# Editing a nanobody against an AraC family regulator

The target is an AraC family transcriptional regulator from Veillonellaceae.

Target sequence: MSHITRPEIRKTVTYIKEHLSCNLSLRTIADEVFLSESYLSKLFKQEMNMNLMQYINQCRVREGEKILASSHESVDAISRRLGYHRTSYFCKIFKQYTGETPHAYRKKYNL

Starting nanobody, numbered sequentially along the chain: EVQLVESGGGVVQPGGSLRLSCVASRILSRYYIMAWYRQTPGNQRDWLATILGSGTATYADSVKGRFTVSRDNAKNTVYLQMNSLRPEDTALYYCRDSFDLYWGQGTLVTVSS

Predicted starting complex, target first:
Amino acid sequence: MSHITRPEIRKTVTYIKEHLSCNLSLRTIADEVFLSESYLSKLFKQEMNMNLMQYINQCRVREGEKILASSHESVDAISRRLGYHRTSYFCKIFKQYTGETPHAYRKKYNL
Amino acid sequence: EVQLVESGGGVVQPGGSLRLSCVASRILSRYYIMAWYRQTPGNQRDWLATILGSGTATYADSVKGRFTVSRDNAKNTVYLQMNSLRPEDTALYYCRDSFDLYWGQGTLVTVSS
């Protein structure tokens, strides 16, 4: 079922997906899975071939898509709810991952 | 359940080229980050390349300049163009969904004279 071979990385992925709105730091996650920050960072990169923050952004962008497609919530409000301090950064990350801006994405759903 | 299907593998002489394809069985916009890996018997899978929804790609040093990853979001397909193939590129090649961490079944590339 799971394609992740390391249980520590499975725990990390599960934790991230369950806490997207929270302050997700290397320290907080490392404490949750009982690893040092440096070891978690190294192990995550080895298993996932992306750093931890890249994976967090992927999860948040996916959640942002769901909100954009199902509500009229402003992009600014969505950005804050997903734990981003700056809406412009969220929009940049969203476009980097999806290929389009949050506005363009929502427009496809006539919302 | 999502199924990833790789194709395009085969036997090729050193210096030759192949183009691999990876198709998801369902059209879903959530495949933002896709990656290619390869595996030889008895070894861990080696990362080769990653591509984002925007088309931005990164490569392992071992294949940079020889391999190119691209995507067609409308067809939910990712490609790996492999040029200047060497015998050490012989492996089972996999695509991977980086969000749900699914693997395809792989497609075999054999580079031999």

All structures and binding outcomes here come from a prediction model, not from measurement.

## Round 1: S54R

S54R, in CDR2, scores below the starting design, which remains the template. The binder's Ser54 rests against target Gln96 and hydrogen bonds to its backbone, including a bond between the two main chains. With arginine, the model cannot place the binder reliably. A long, charged side chain may be a poor fit where the backbones come so close.

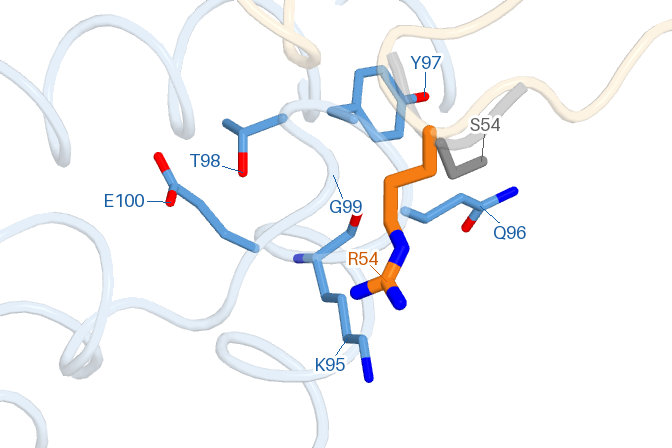
S54R overlaid on the template's pose near target Gln96 and Tyr97, with the old side chain gray, the new one orange and target residues blue. Throughout, dashed lines are the polar contacts of just the one model drawn; the text counts only contacts that most of the models share.

## Round 2: T56A/L101G

T56A/L101G leaves computed binding about level, and the template stays. In CDR2, neither Thr56 nor its replacement makes a lasting contact. In CDR3, Leu101 lies against target Ile4 and Met48, whereas glycine only brushes Met1. The binder also loses backbone hydrogen bonds from Ser98 to target Gln58 and from Phe99 to target Tyr55. Meanwhile, its Arg30 is no longer close to target Arg62. Relief of that repulsion might offset the losses.

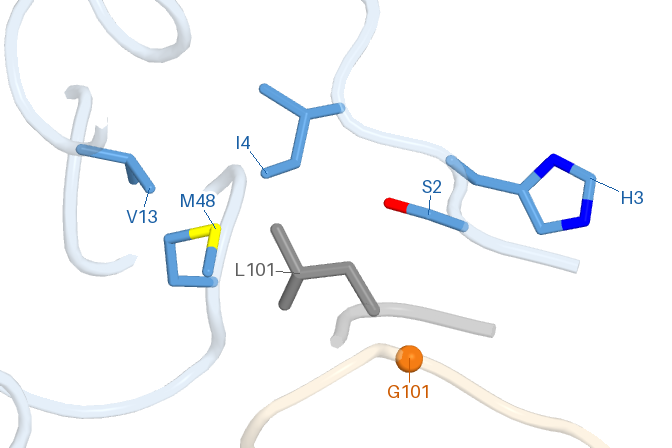
L101G, with target His3, Ile4 and Met48.

## Round 3: D100Q

With D100Q in CDR3, computed binding goes down, so the edit is dropped. The binder's Asp100 forms a salt bridge with target Lys17, and the glutamine variant has no dependable pose. Glutamine can hydrogen bond but is neutral, which suggests that the negative charge helps hold this loop in place.

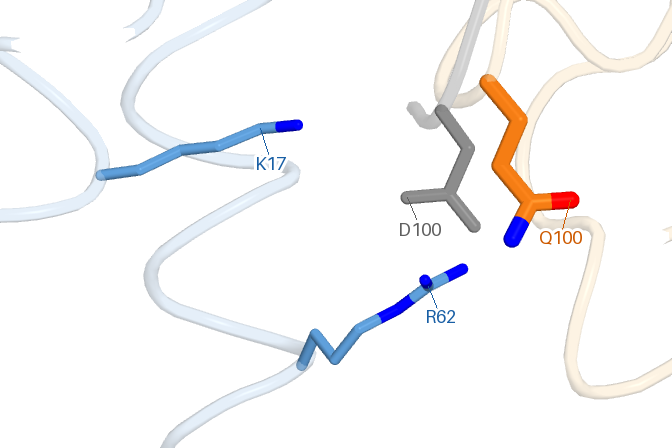
D100Q, with target Lys17 and Arg62.

## Round 4: Y32L

Y32L, in CDR1, scores far above the template and replaces it. The binder's Tyr32 sits among target Gln58, Val61, Arg62, Glu65, Tyr97 and Thr98, with a hydrogen bond to Glu65. Leucine keeps the contacts with Gln58, Val61, Arg62 and Thr98 but gives up that bond. The binder's Arg96 also loses its bond to the backbone of target Glu47.

Since contacts are lost, the gain probably reflects fit. Val61, Thr98 and the carbon stems of the nearby polar residues offer a partly nonpolar hollow, where a compact leucine may settle more easily than a long, rigid ring.

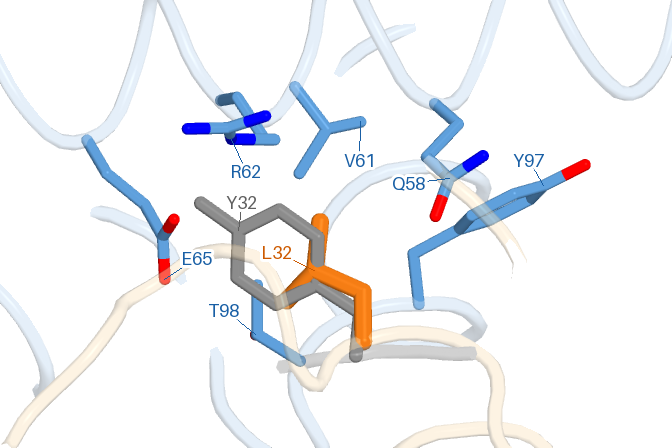
Y32L among target Gln58, Val61, Arg62, Glu65, Tyr97 and Thr98.

## Round 5: L32R/S98A

L32R/S98A is expected to be a much weaker binder and is set aside. No trustworthy pose emerges to compare with the template, where Leu32 fills the hollow by target Val61 and CDR3 Ser98 bonds through its backbone to target Gln58. Alanine retains that backbone, so suspicion falls more on arginine, which would bring positive charge next to target Arg62. The two effects cannot be separated, however.

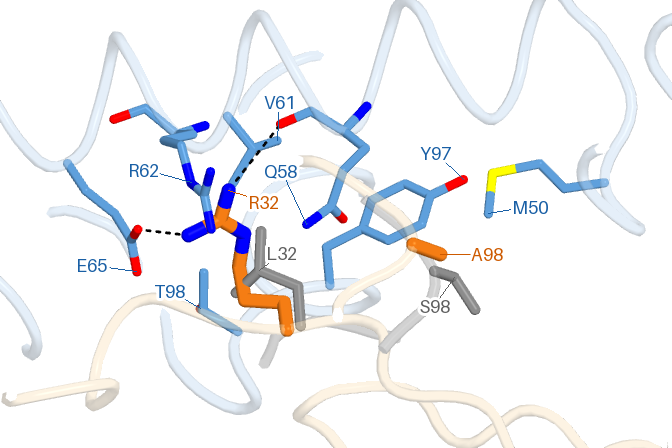
L32R/S98A, with target Gln58, Val61, Arg62 and Glu65.

## Round 6: G53N/Y102A

Computed binding falls sharply with G53N/Y102A, and neither edit is kept. In CDR2, Gly53 makes a main-chain hydrogen bond with target Tyr97, while asparagine merely grazes Tyr97 and Thr98. In CDR3, Tyr102 touches target Met1 and His3 and bonds to the Met1 backbone, all of which alanine loses. New contacts, including one between binder Leu101 and target Val13, do not compensate. Having no side chain may let glycine bring CDR2 close to the target, though either edit could cause the drop.

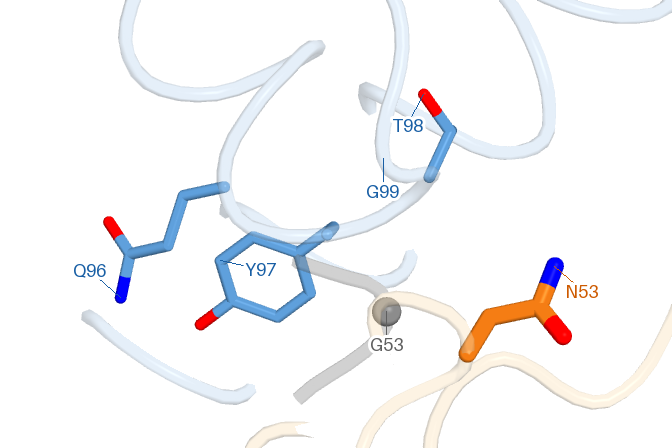
G53N beside target Gln96, Tyr97, Thr98 and Gly99.

## Round 7: I33V/L52F

I33V/L52F scores above the template, and both edits carry forward. In CDR1, Val33 touches the same target residues as isoleucine did: Met50, Gln58 and Tyr97. In CDR2, Leu52 leans on target Gln96, whereas Phe52 meets Tyr97. An aromatic partner for Tyr97, with a smaller neighbor leaving it room, is a plausible source of the gain, but neither edit is tested alone. The binder's Tyr102 loses its bond to target Met1 and its contact with His3, so these appear dispensable.

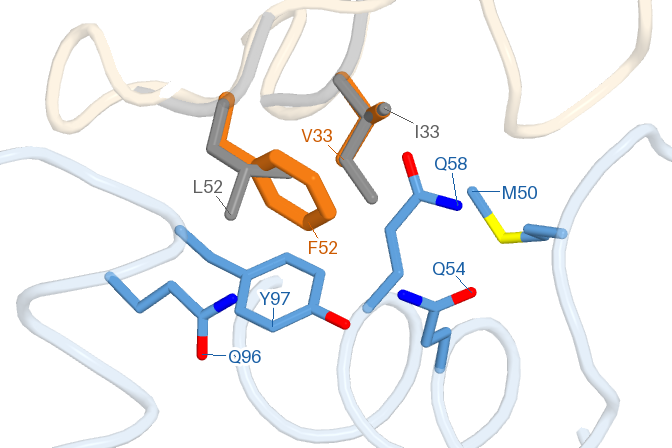
I33V/L52F, with target Met50, Gln58, Gln96 and Tyr97.

## Round 8: L101I/Y102R

The CDR3 pair L101I/Y102R scores below the template and is not adopted. In the current template, Leu101 contacts target His3, Ile4, Glu47 and Met48, and its backbone bonds to His3. Isoleucine adds a main-chain bond with His3 but no longer reaches Glu47. The binder's Tyr102 rests on target Ser2, while arginine only skims Met1 and His3. Looser packing at either position may outweigh the extra bond.

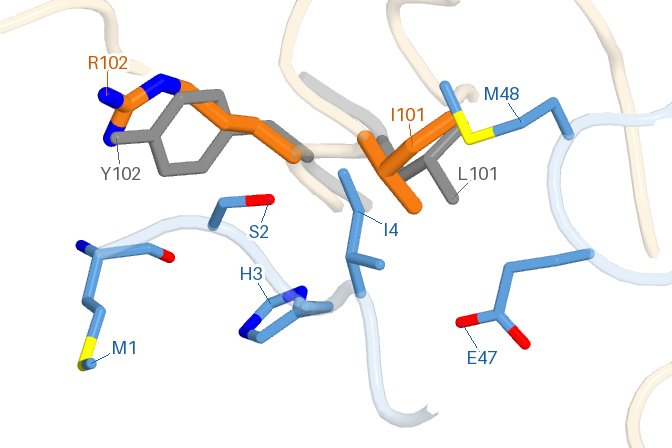
L101I/Y102R, with target Met1, Ser2, His3, Ile4, Glu47 and Met48.

## Round 9: L101G

L101G on its own sends computed binding far down, so leucine stays. Glycine abandons target Ile4, Glu47 and Met48 and has only a glancing contact with His3. The binder also loses the bond from Arg96 to the target's Met48 backbone and the contact between Tyr102 and target Ser2.

The same edit, paired with T56A, made little difference in round 2. Leu101 has more contacts in the present template and may therefore have more to lose. An edit tolerated in one background can be costly in another.

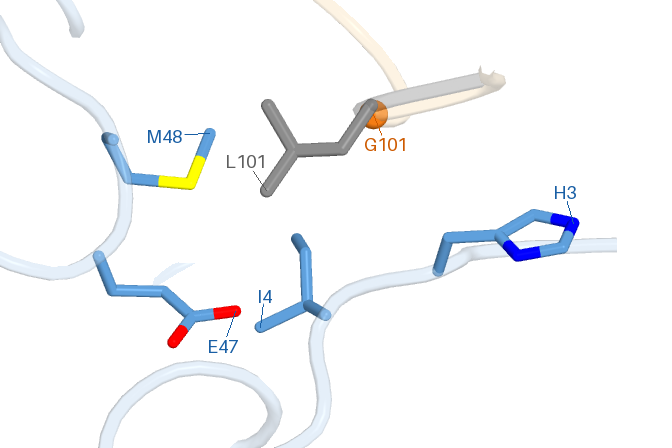
L101G, with target His3, Ile4, Glu47 and Met48.

## Round 10: V33L

V33L, in CDR1, is expected to be a far weaker binder, and the template is unchanged. Leucine still touches target Gln58 and Tyr97 and gains a backbone bond to Gln58, but it loses valine's contact with Met50. The binder's Arg96 also lets go of the target's Met48 backbone. Valine and isoleucine both branch next to the main chain and both reach Met50, so that shape seems to matter more than hydrophobicity alone.

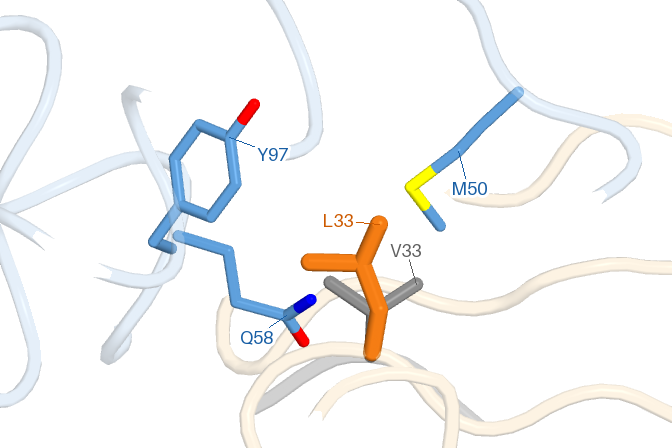
V33L, with target Met50, Gln58 and Tyr97.

## Round 11: S29F/F52T

S29F/F52T scores far below the template and is discarded. In the template, CDR1 Ser29 hydrogen bonds to target Arg62 and CDR2 Phe52 lies against target Tyr97. The variant's placement is too uncertain to read new contacts. Phenylalanine at 29 removes a hydroxyl and adds bulk, while threonine at 52 offers much less nonpolar surface. Either could unsettle the interface.

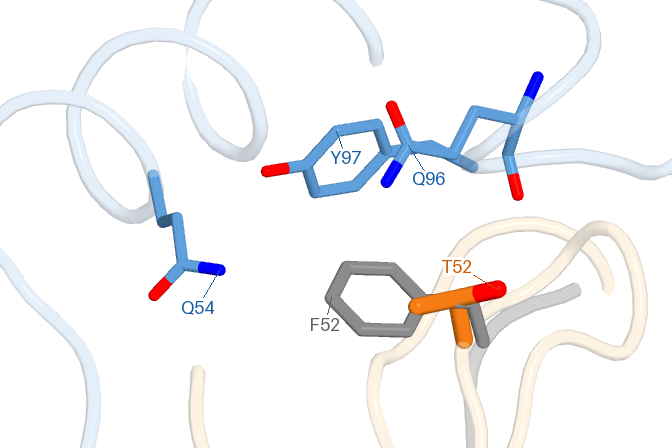
F52T overlaid on the template's pose, with target Gln54, Gln96 and Tyr97.

## Round 12: D100G/L101D

With D100G/L101D, computed binding drops steeply, and the template holds. The pair moves the negative charge one step along CDR3. Gly100 loses the salt bridge to target Lys17 and scarcely reaches Met1. Asp101 touches target Met1 and bonds to the backbones of Ser2 and His3, leaving Ile4 and Met48 behind.

The binder's Asp97 gains a salt bridge with target Arg62, but Leu32 loses target Tyr97 and Val33 loses target Met50. The new polar contacts apparently cannot replace the original charge pair and nonpolar packing.

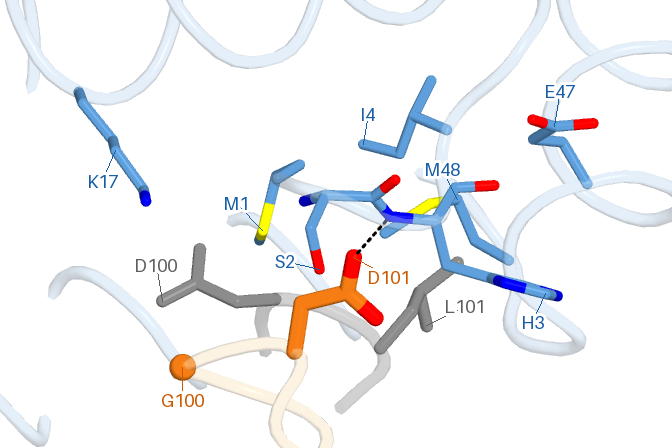
D100G/L101D, with target Met1, Ser2, His3, Ile4, Lys17 and Met48.

## Round 13: F99S

F99S, in CDR3, scores well below the template and goes no further. The binder's Phe99 spreads across target Lys17, Tyr55, Gln58, Cys59 and Arg62. Serine keeps the backbone bond to Tyr55 and adds hydrogen bonds to Gln58 and Arg62, but packs only against Gln58. Elsewhere, binder Asp97 pairs with target Arg62, Ser98 loses its bond to target Gln58, and Arg30 approaches the like-charged target Lys66. The site seems to need a ring's broad surface more than added hydrogen bonds.

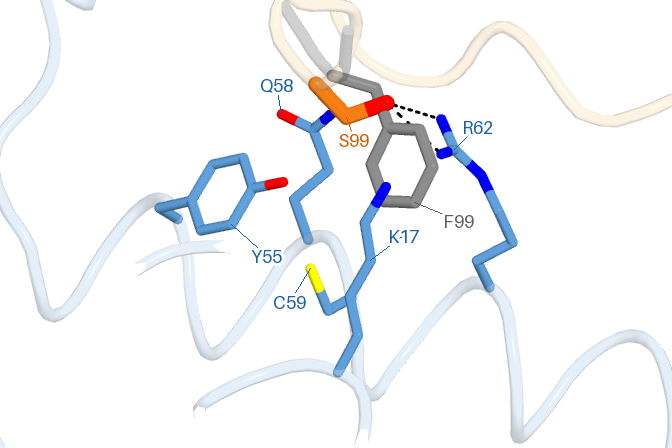
F99S among target Lys17, Tyr55, Gln58, Cys59 and Arg62.

## Round 14: D100L

D100L lowers computed binding by a wide margin, so aspartate remains in CDR3. Leucine cannot form the salt bridge with target Lys17 and makes only faint contact with Met1 and His3. The backbone bonds from binder Ser98 and Phe99 to target Gln58 and Tyr55 also disappear, though framework Tyr37 gains a bond to target Asn49. Together with the glutamine and glycine variants, this suggests that the charge pair positions the surrounding loop.

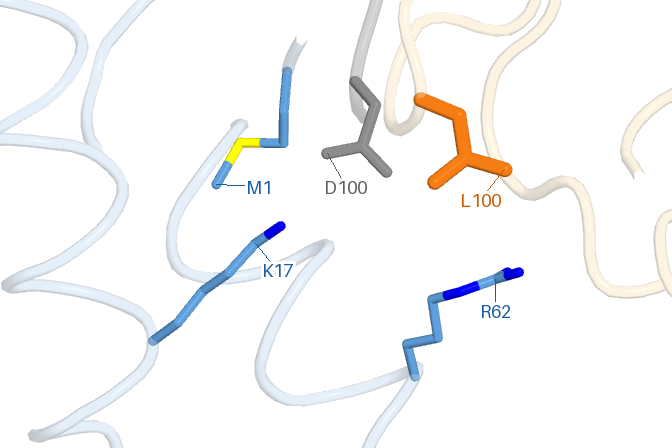
D100L, with target Met1, Lys17 and Arg62.

## Round 15: R30S/F99Y

R30S/F99Y is expected to be a stronger binder and becomes the template. In CDR1, Arg30 has a backbone bond to target Arg62, salt bridges with Glu65 and Glu100, and contact with Tyr105, but it also sits near the positive Lys108. Serine gives these up and only lightly touches target Gln58 and Arg62. In CDR3, Tyr99 keeps the ring's contacts with target Lys17, Gln58, Cys59 and Arg62, along with the backbone bond to Tyr55.

Removing a repulsion may help, as may a more polar ring beside charged residues. The contacts do not clearly explain the gain, and neither edit can take sole credit.

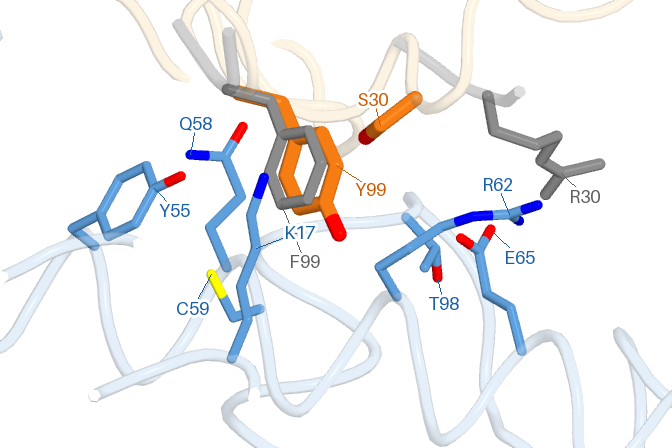
R30S/F99Y, with target Lys17, Tyr55, Gln58, Cys59, Arg62 and Glu65.

## Round 16: L32F/G53Y

L32F/G53Y scores far below the template and is left behind. The model finds no convincing arrangement for it. In the template, CDR1 Leu32 nestles by target Val61, Tyr97 and Thr98, and CDR2 Gly53 bonds to the Tyr97 backbone. Two added rings probably crowd this region. The result fits the earlier preference for leucine over tyrosine at 32 and the drop with Asn53, without showing which edit matters more.

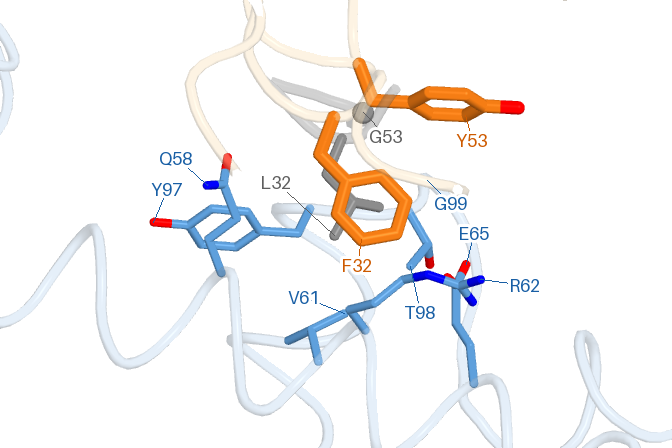
L32F/G53Y, with target Val61, Arg62, Tyr97, Thr98 and Gly99.

## Round 17: L32E/L101A

Computed binding goes down heavily with L32E/L101A, and the template stays. In CDR1, Glu32 retains only target Tyr97 from leucine's packing partners and puts a negative charge near target Glu65. In CDR3, Ala101 hardly touches target Ile4 and Met48, which leucine covers. The binder's Ser98 also loses its bond to target Gln58. Charge repulsion and reduced nonpolar contact could both contribute.

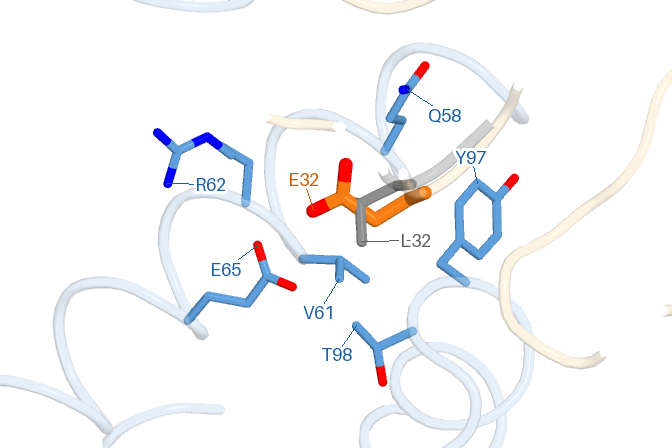
L32E among target Gln58, Val61, Arg62, Glu65, Tyr97 and Thr98.

## The best design and what the target favors

The best design is the template from round 15, carrying R30S/Y32L/I33V/L52F/F99Y. It scores far above the start and has a confidently predicted interface.

Final sequence: EVQLVESGGGVVQPGGSLRLSCVASRILSSYLVMAWYRQTPGNQRDWLATIFGSGTATYADSVKGRFTVSRDNAKNTVYLQMNSLRPEDTALYYCRDSYDLYWGQGTLVTVSS

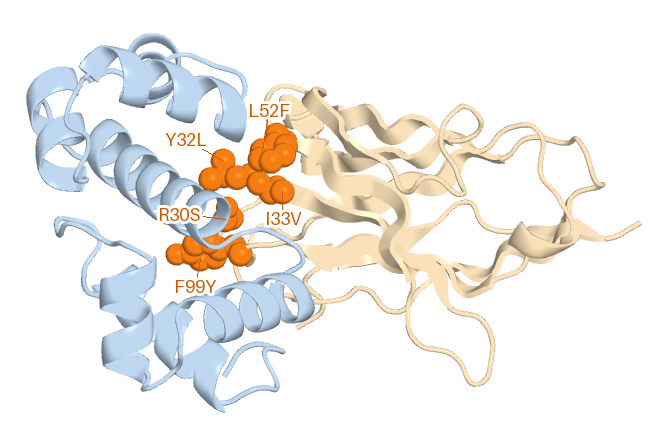
The final complex, with the target pale blue, the binder pale orange and side chains that differ from the start shown as orange spheres.

The predictions favor well-fitted nonpolar side chains around target Gln58 and Tyr97. Leucine at binder position 32, in the hollow by target Val61 and Thr98, gives the clearest single gain. Position 33 suits valine or isoleucine against target Met50, and position 52 takes phenylalanine against target Tyr97. Small residues at binder positions 53 and 54, glycine and serine, preserve the main-chain bonds to target Tyr97 and Gln96.

In CDR3, the predictions favor an aromatic ring at 99 between target Lys17 and Arg62, aspartate at 100 to pair with target Lys17, and leucine at 101 against target Ile4 and Met48. Framework Tyr37 and Trp47 meet target Asn49, and Trp103 meets target His3, though none of these is varied. The salt bridges of binder Arg30 appear expendable.

The changes to avoid, some tested only in pairs, are charge or a large ring at binder position 32, leucine at 33, bulk at 53 or 54, loss of the charge at 100, and small side chains at 99 or 101. Against this target, extra hydrogen bonds are not predicted to make up for lost packing.